# Recognition of an AsnC family regulator by a helical minibinder

A phenylalanine on a β-strand marks the binding site on this AsnC family transcriptional regulator. Beside the strand runs a helix bearing charged residues and a patch of alanines. All structures and outcomes here are computed predictions, unverified by experiment.

Target: MLKEILKILESDARTTPRQIATMTGSTVEEVNRLISEAEKGRIILKYKTAVNWDSVEDEQVWALIEVKVKPEPEAGFDSIAGRIAQYEQVRSLYLASGTYDLLLVVMGKTERVVADFVAQNLAHIEGVQGTVTHFVLKRYKEDGEILEGVEGVKRQQVVL

Starting binder: DEEEEEREEFKELYDELMDEAEEYFEERGREREAAYVYASIADAITPEAVKEFREEFEEFKEEFDEELEEEQ

Computed backbone of the complex, before any changes:
């Protein structure tokens, strides 16, 4: 039951408890109880609105930053990740497989602000061995939502 | 000490180069090329790397200015 409610809310957070109860074959009272418990238990972290900021011309600069680190003997990557996560500029932080160790999604007002974060803060964190910064030039899709119309894109054929 | 002096040298070189890059692109308006330069400077994490990229940036500016002249 809870997983069904969470999927409904993740898809459309404005879905009412009454609608959810109908969709899940439950009561409004049970839906409200499960939602309240999920909020108190931090299973539901927050409710937010997805905004196409490019449409309202609010200038924000985004970057994808690959970080190579030297893991600590006992803490591994978690200690370094914990230090990085404290920066408000860091909107996402992942331990990734592959040729780099951490992937950051960073936001700032200007490219200079993001570059300053990388060069003056990130690079000086104990264990950081190197960075590769990729400024985002255009966002086509975010969290499953298309941000820009992609006219003329032809359907690709998948040959299996 | 030596580590603190190197960090201060890095900061001076970084700030000077980034200031120069911002000024250069302020009137030239090429977002993609500017982003490449800014990212390259951000990833230059030692004084030596900053100095090396400064030389590359001078060559980049010469080529970029030539491209702008051809578009006129």
């Amino acid at each position: 039951m809870l997983k069904e409610i969470l999927k409904i809310l993740e898809s459309d957070a404005r879905t009412t408890p009454r609608q959810i109860a109908t969709m899940t074959g439950s009561t409004v009272e049970e839906v409200n109880r499960l939602i309240s418990e999920a909020e108190k238990g931090r299973i539901i972290l927050k409710y937010k609105t997805a905004v196409n900021w490019d449409s309202v011309e609010d200038e924000q600069v985004w970057a994808l930053i690959e970080v190579k680190v030297k893991p600590e003997p006992e803490a591994g990557f978690d200690s370094i990740a914990g230090r990085i996560a404290q920066y408000e500029q860091v909107r996402s932080l992942y331990l990734a497989s592959g040729t780099y160790d951490l992937l950051l999604v960073v936001m700032g007002k200007t490219e200079r602000v993001v570059a300053d974060f990388v060069a003056q803060n990130l690079a000086h964190i104990e264990g950081v061995q190197g960075t590769v910064t990729h400024f985002v030039l255009k966002r086509y899709k975010e969290d499953g939502e298309i941000l820009e119309g992609v006219e003329g894109v032809k359907r690709q054929q998948v040959v299996l | 000490d030596e580590e603190e002096e190197e960090r201060e040298e890095f900061k001076e070189l970084y700030d000077e180069l980034m200031d120069e890059a911002e000024e250069y692109f302020e009137e030239r308006g090429r977002e993609r090329e500017a982003a490449y330069v800014y990212a390259s400077i951000a990833d230059a994490i030692t004084p030596e790397a900053v100095k090396e990229f400064r030389e590359e940036f001078e060559e980049f500016k010469e080529e970029f200015d030539e491209e702008l002249e051809e578009e006129q």

The binder has 72 residues, so residues numbered above 72 are always the target's. Its first helix meets the target helix, and its second reaches across to the strand carrying Phe135. Each step is compared with the incumbent, the best design so far.

## Y38F, A39Q, I45N

Binder Tyr38 rests against Glu111 and Phe135, Ala39 against Thr133 and Phe135, and Ile45 against Ala123. Introducing these replacements decreases predicted affinity. Phe38 trades Phe135 for Arg112, Gln39 keeps only Phe135, and Asn45 merely grazes Ala123. Poorer nonpolar packing is a likely cause, and the starting design stays.

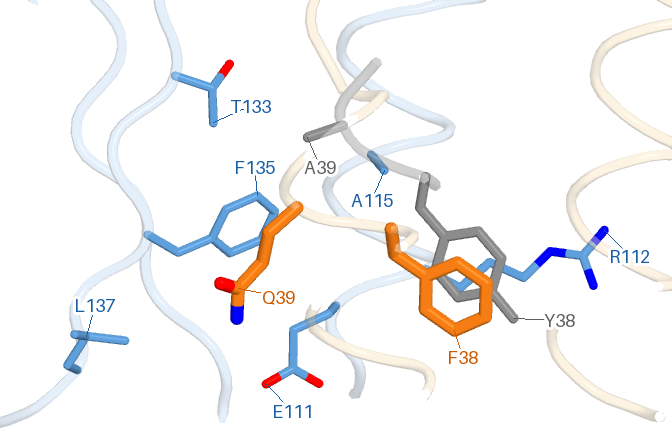
Y38F and A39Q near target Glu111, Thr133 and Phe135, with old side chains gray, new ones orange and target residues blue. The close-ups each come from a single predicted structure, whose polar contacts are dashed; a bond that most other predictions lack is treated as absent in the text.

## F10Y, K11P, A39L

Binder Phe10 touches Ala119, Lys11 brushes Gln120, and Ala39 faces the strand. Predicted binding is greatly reduced, and no reliable pose emerges. Proline may disrupt the first helix, and leucine may crowd the strand.

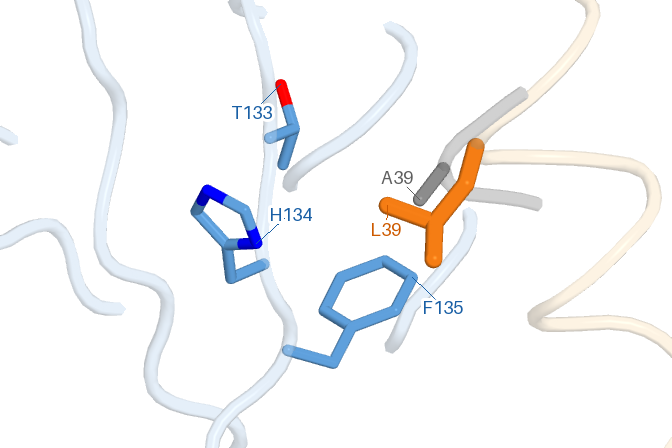
A39L beside target Thr133 and Phe135.

## R7Q, D19T, A39L

Along with Ala39, this step replaces Arg7, hydrogen-bonded to His124, and Asp19, salt-bridged to Arg112. The modelled hold is far looser, with no dependable placement. Leucine at 39 is again suspect, though lost polar contacts could contribute.

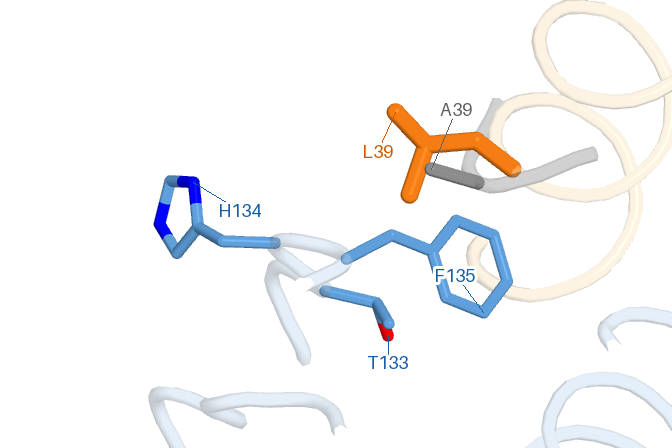
A39L with target Thr133, His134 and Phe135.

## E22Q, E31V, A39K

Binder Glu22 pairs with Arg112, Glu31 lies near the like-charged Glu111, and Ala39 meets the strand. Computed engagement falls far below the incumbent's. Gln22 hydrogen-bonds to Arg112 and Lys39 to the Thr133 backbone, but binder Asp15 loses its salt bridge and Ile45 leaves Ala123. Accommodating lysine may strain the wider interface.

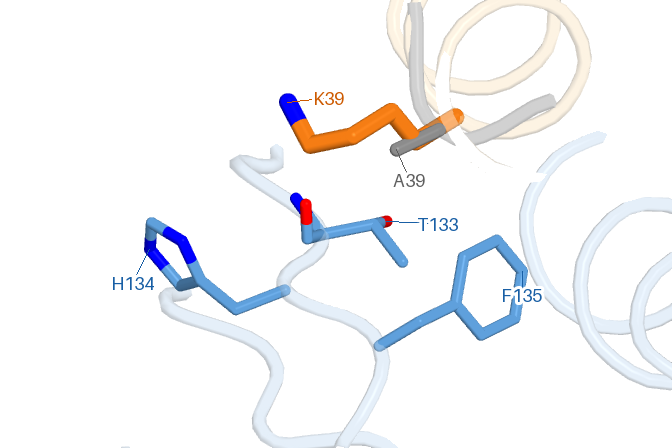
A39K beside target Thr133 and Phe135.

## E5A, E22A, I45M

Binder Glu5 has no lasting target contact, Glu22 pairs with Arg112, and loop residue Ile45 touches Ala123. The modelled complex seems more tightly bound, and all three replacements carry forward. Neither alanine engages the target steadily, while Met45 keeps Ala123 and adds Gln129 and Gly130. Its longer, flexible chain plausibly outweighs the lost salt bridge, although its effect is not isolated.

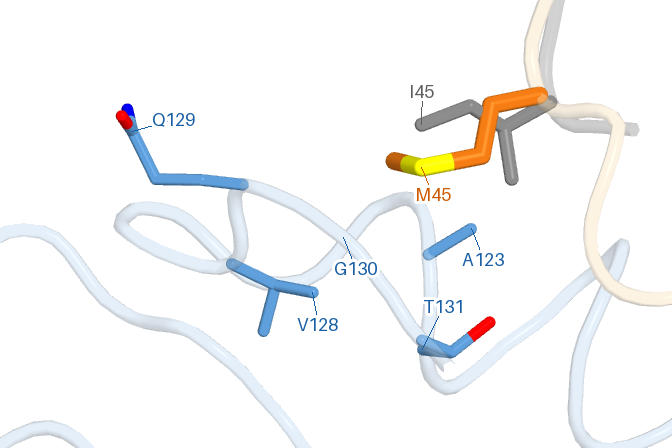
I45M among target Ala123, Gln129 and Gly130.

## D19E, R32E, A39R

Binder Asp19 pairs with Arg112, Arg32 leans on Leu137, and Ala39 adjoins the strand. These replacements sharply decrease predicted affinity. Glu32 and Arg39 keep the same neighbours, but Arg112 loses its salt bridges to both positions 15 and 19. Preserving the charge at 19 apparently does not ensure the pairing.

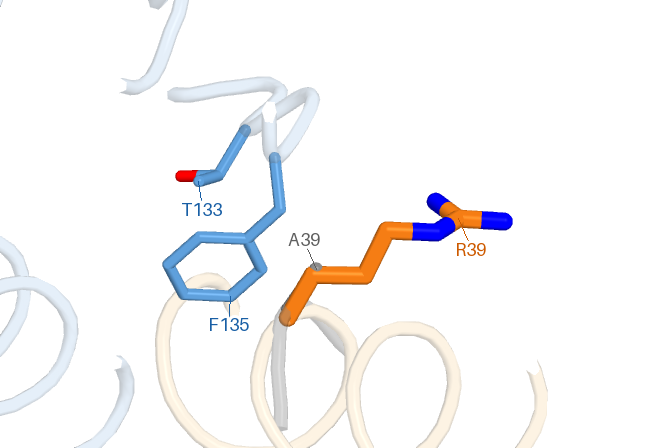
A39R against target Thr133 and Phe135.

## R7S, D19Y, A35I

Binder Arg7 touches His124, Asp19 pairs with Arg112, and Ala35 meets Phe135. Expected binding is much reduced. Tyr19 hydrogen-bonds to Asp116 and Ile35 adds Glu111 and Leu137, but the binder shifts, breaking Tyr14's hydrogen bonds to the target backbone. The added bulk may gain local contacts at the expense of better ones.

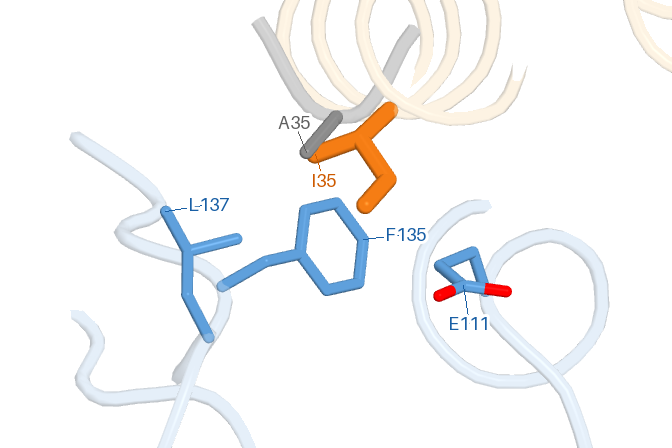
A35I among target Glu111, Phe135 and Leu137.

## F10V, K11L, A39M

Binder Phe10 covers Ala119, Lys11 skims Gln120, and Ala39 touches Thr133 and Phe135. The predicted hold becomes far looser. Leu11 reaches Gln120 and His124, but Val10 loses Ala119 and Met39 exchanges Thr133 for Glu111. Valine seems too short for its place, and methionine too long.

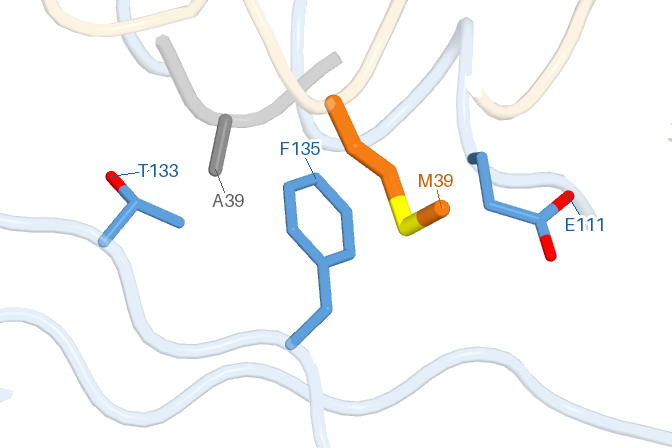
A39M near target Glu111, Thr133 and Phe135.

## Y14F, Y38F, M45K

Binder Tyr14 hydrogen-bonds to Asp116 and the backbone of Ala115 and Asp116. Tyr38 touches Glu111, and Met45 spans Ala123, Gln129 and Gly130. Modelled engagement drops steeply. Phe38 adds Phe135, but Phe14 packs without hydrogen bonds, and Lys45 gives up Gln129 and Gly130 for a bond to the Val128 backbone. The missing hydroxyl at 14 and reduced loop packing probably both matter.

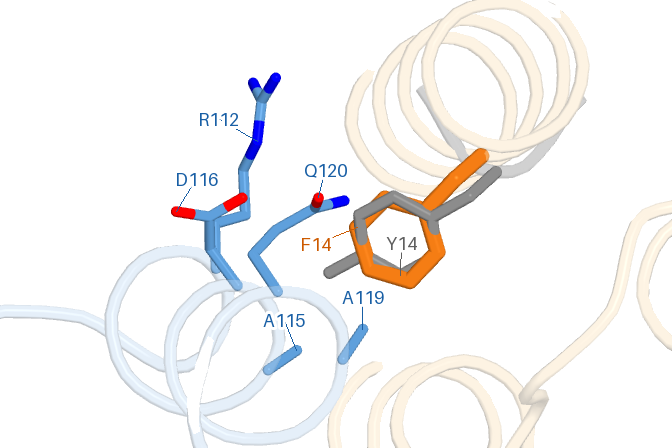
Y14F beside target Ala115, Asp116 and Ala119.

## R7T, A39Y, A42R

Binder Arg7 meets His124, Ala39 meets the strand, and Ala42 nestles against Ala115 and Val118. The computed complex seems much more loosely bound and has no trustworthy arrangement. Large side chains replacing both alanines likely hold the second helix away.

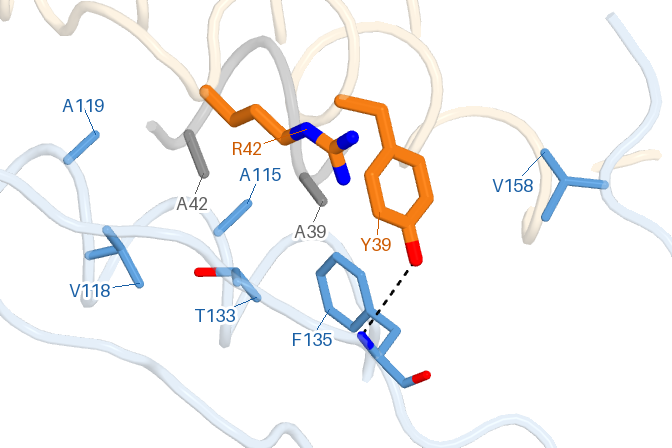
A39Y and A42R facing target Ala115, Val118, Thr133 and Phe135.

## Y14R, M18K, A35I

Binder Tyr14 bonds to the target helix, Met18 lies along Arg112, and Ala35 touches Phe135. Introducing these replacements greatly decreases predicted affinity and leaves the pose uncertain. Arg112 may repel the new positive charges, compounding the loss of tyrosine.

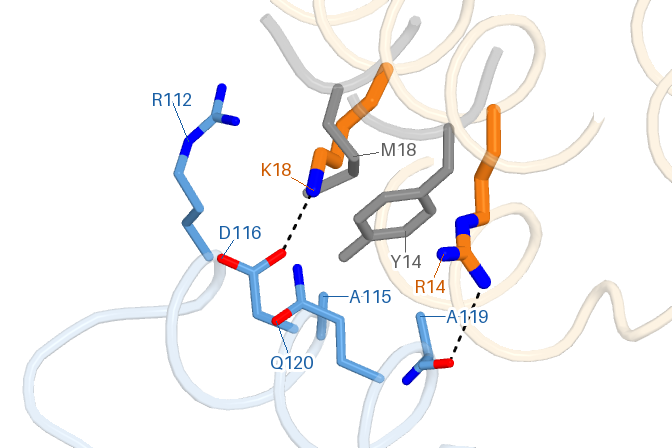
Y14R and M18K near target Arg112 and Asp116.

## F10Y, K11R, A42L

Binder Phe10 contacts Ala119, Lys11 grazes Gln120, and Ala42 abuts Ala115 and Val118. Predicted binding is severely reduced. Without a reliable pose, contacts cannot explain this, though leucine may be too large for position 42.

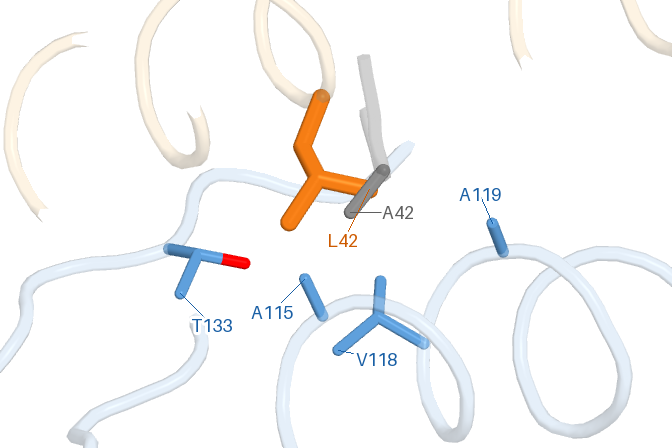
A42L beside target Ala115 and Val118.

## D15R, Y38K, A39F

Binder Asp15 pairs with Arg112 while lying near Asp116, Tyr38 touches Glu111, and Ala39 faces the strand. The expected hold is far looser, and no convincing complex forms. Charge reversal beside Arg112 and crowding at 39 are both plausible causes.

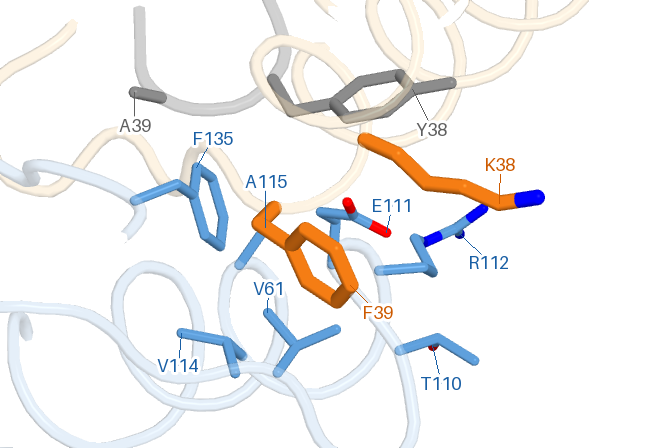
A39F and Y38K laid onto the earlier design's pose, near target Glu111, Arg112 and Phe135.

## K11E, R32S, D43R

Binder Lys11 brushes Gln120, Arg32 touches Leu137, and Asp43 hydrogen-bonds to Thr131 and Thr133, including the latter's backbone. Computed engagement is far weaker than the incumbent's. Glu11 and Ser32 make no lasting contact, and Arg43 only rests on Val132. A short carboxylate, able to accept bonds from hydroxyls and backbone amides, probably suits this strand better.

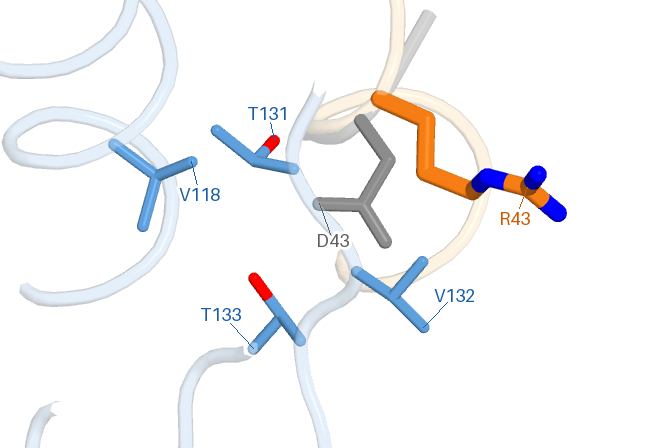
D43R beside target Thr131, Val132 and Thr133.

## Y14K, A39M, D43K

Binder Tyr14 bonds to the target helix, while Ala39 and Asp43 engage the strand. The modelled complex seems far more loosely bound, with its geometry unresolved. Removing both hydrogen-bonding groups likely leaves little to orient the binder.

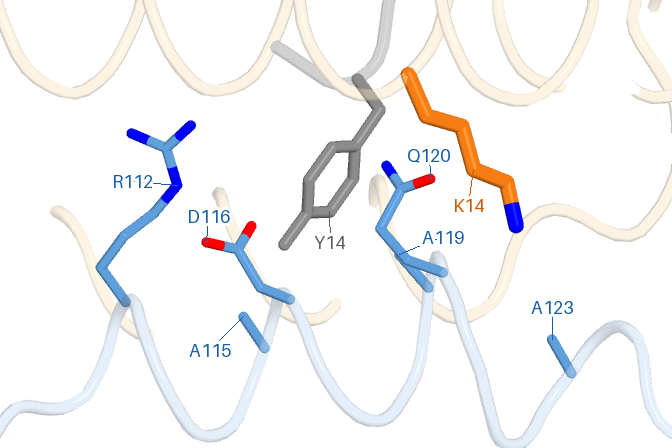
Y14K near target Ala115, Asp116 and Ala119.

## R7V, F10Y, D43H

Binder Arg7 touches His124, Phe10 touches Ala119, and Asp43 bonds to the strand's threonines. These replacements markedly decrease predicted affinity, and the binder cannot be placed with confidence. Histidine probably cannot reproduce the carboxylate's bonds, although Tyr10 is also suspect.

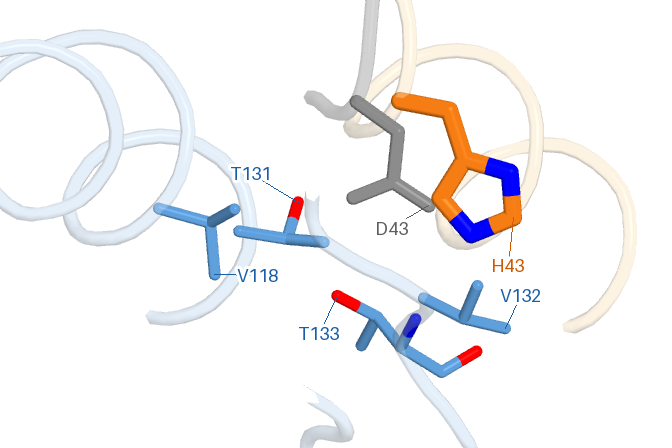
D43H beside target Thr131 and Thr133.

## R7F, F10R, K11L

On the binder's first helix, Arg7 meets His124, Phe10 meets Ala119, and Lys11 skims Gln120. Predicted binding is reduced. Phe7 lies against Gln120 and His124, and Leu11 against Gln120, but Arg10 finds no steady partner. The binder shifts and Met45 loses its packing, which may cancel the local gains.

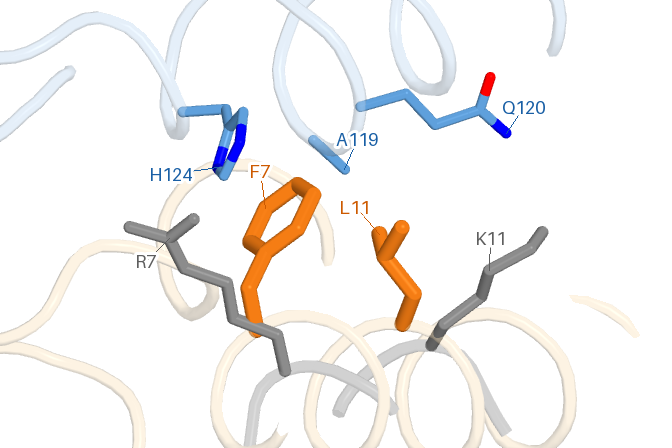
R7F and K11L near target Gln120 and His124.

## M18L, R32L, A42V

Binder Met18 rests on Arg112, Arg32 on Leu137, and Ala42 on Ala115 and Val118. The computed hold is much looser, with no credible pose. Even valine may overfill position 42, though the leucines could share responsibility.

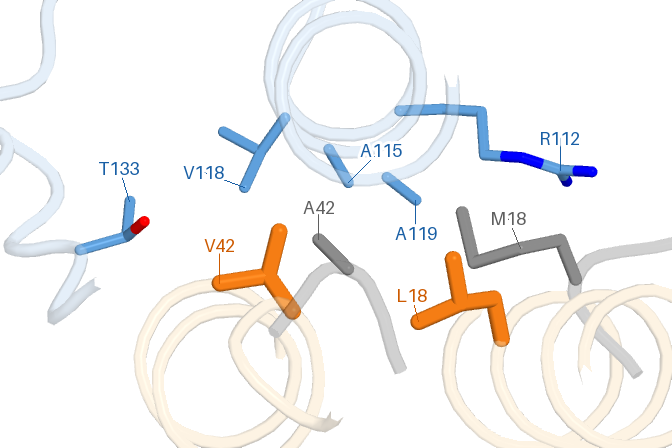
A42V and M18L near target Arg112, Ala115 and Val118.

## F10H, E33T, F53K

Binder Phe10 touches Ala119, while Glu33 and, on the third helix, Phe53 lack steady target contacts. Predicted engagement improves on the incumbent's, and all three replacements are kept. In a shifted pose, His10 retains Ala119 and hydrogen-bonds to His124, and Lys11 settles against Gln120. Thr33 bonds to the Val159 backbone and touches Leu160, while Lys53 has no steady partner. The new hydrogen bonds plausibly help, but no replacement can be credited alone.

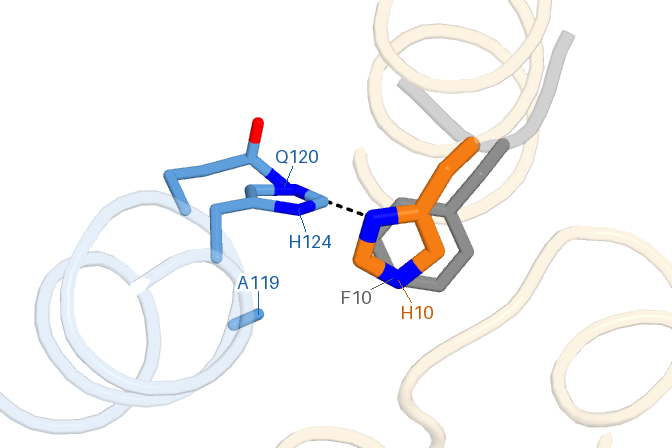
F10H beside target Ala119, Gln120 and His124.

## The design with E5A, F10H, E22A, E33T, I45M and F53K

The best design overall, with a confidently predicted interface, is: DEEEAEREEHKELYDELMDEAAEYFEERGRERTAAYVYASIADAMTPEAVKEKREEFEEFKEEFDEELEEEQ

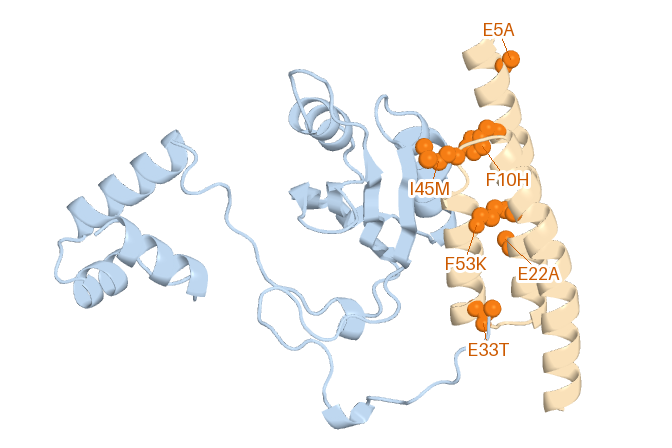
The final complex, with the target pale blue, the binder pale orange and side chains changed from the start as orange spheres.

## What the target wants

Because replacements come in groups, each preference is an inference. The predictions favor two polar anchors on the binder: tyrosine at 14, bonded to Ala115 and Asp116, and aspartate at 43, bonded to Thr131 and Thr133. They also favor alanines at 35, 39 and 42, which let the second helix lie close to Phe135 and the target helix, and aspartates at 15 and 19 with methionine at 18 around Arg112. The salt bridge from position 22 appears dispensable.

Predicted gains accompany changes at the rim: a flexible nonpolar methionine at 45, a hydrogen-bonding histidine ring at 10, and a threonine at 33 that meets the target's tail. The predictions disfavor enlarging the central alanines, removing either anchor, placing positive charge beside Arg112, or putting proline within the first helix.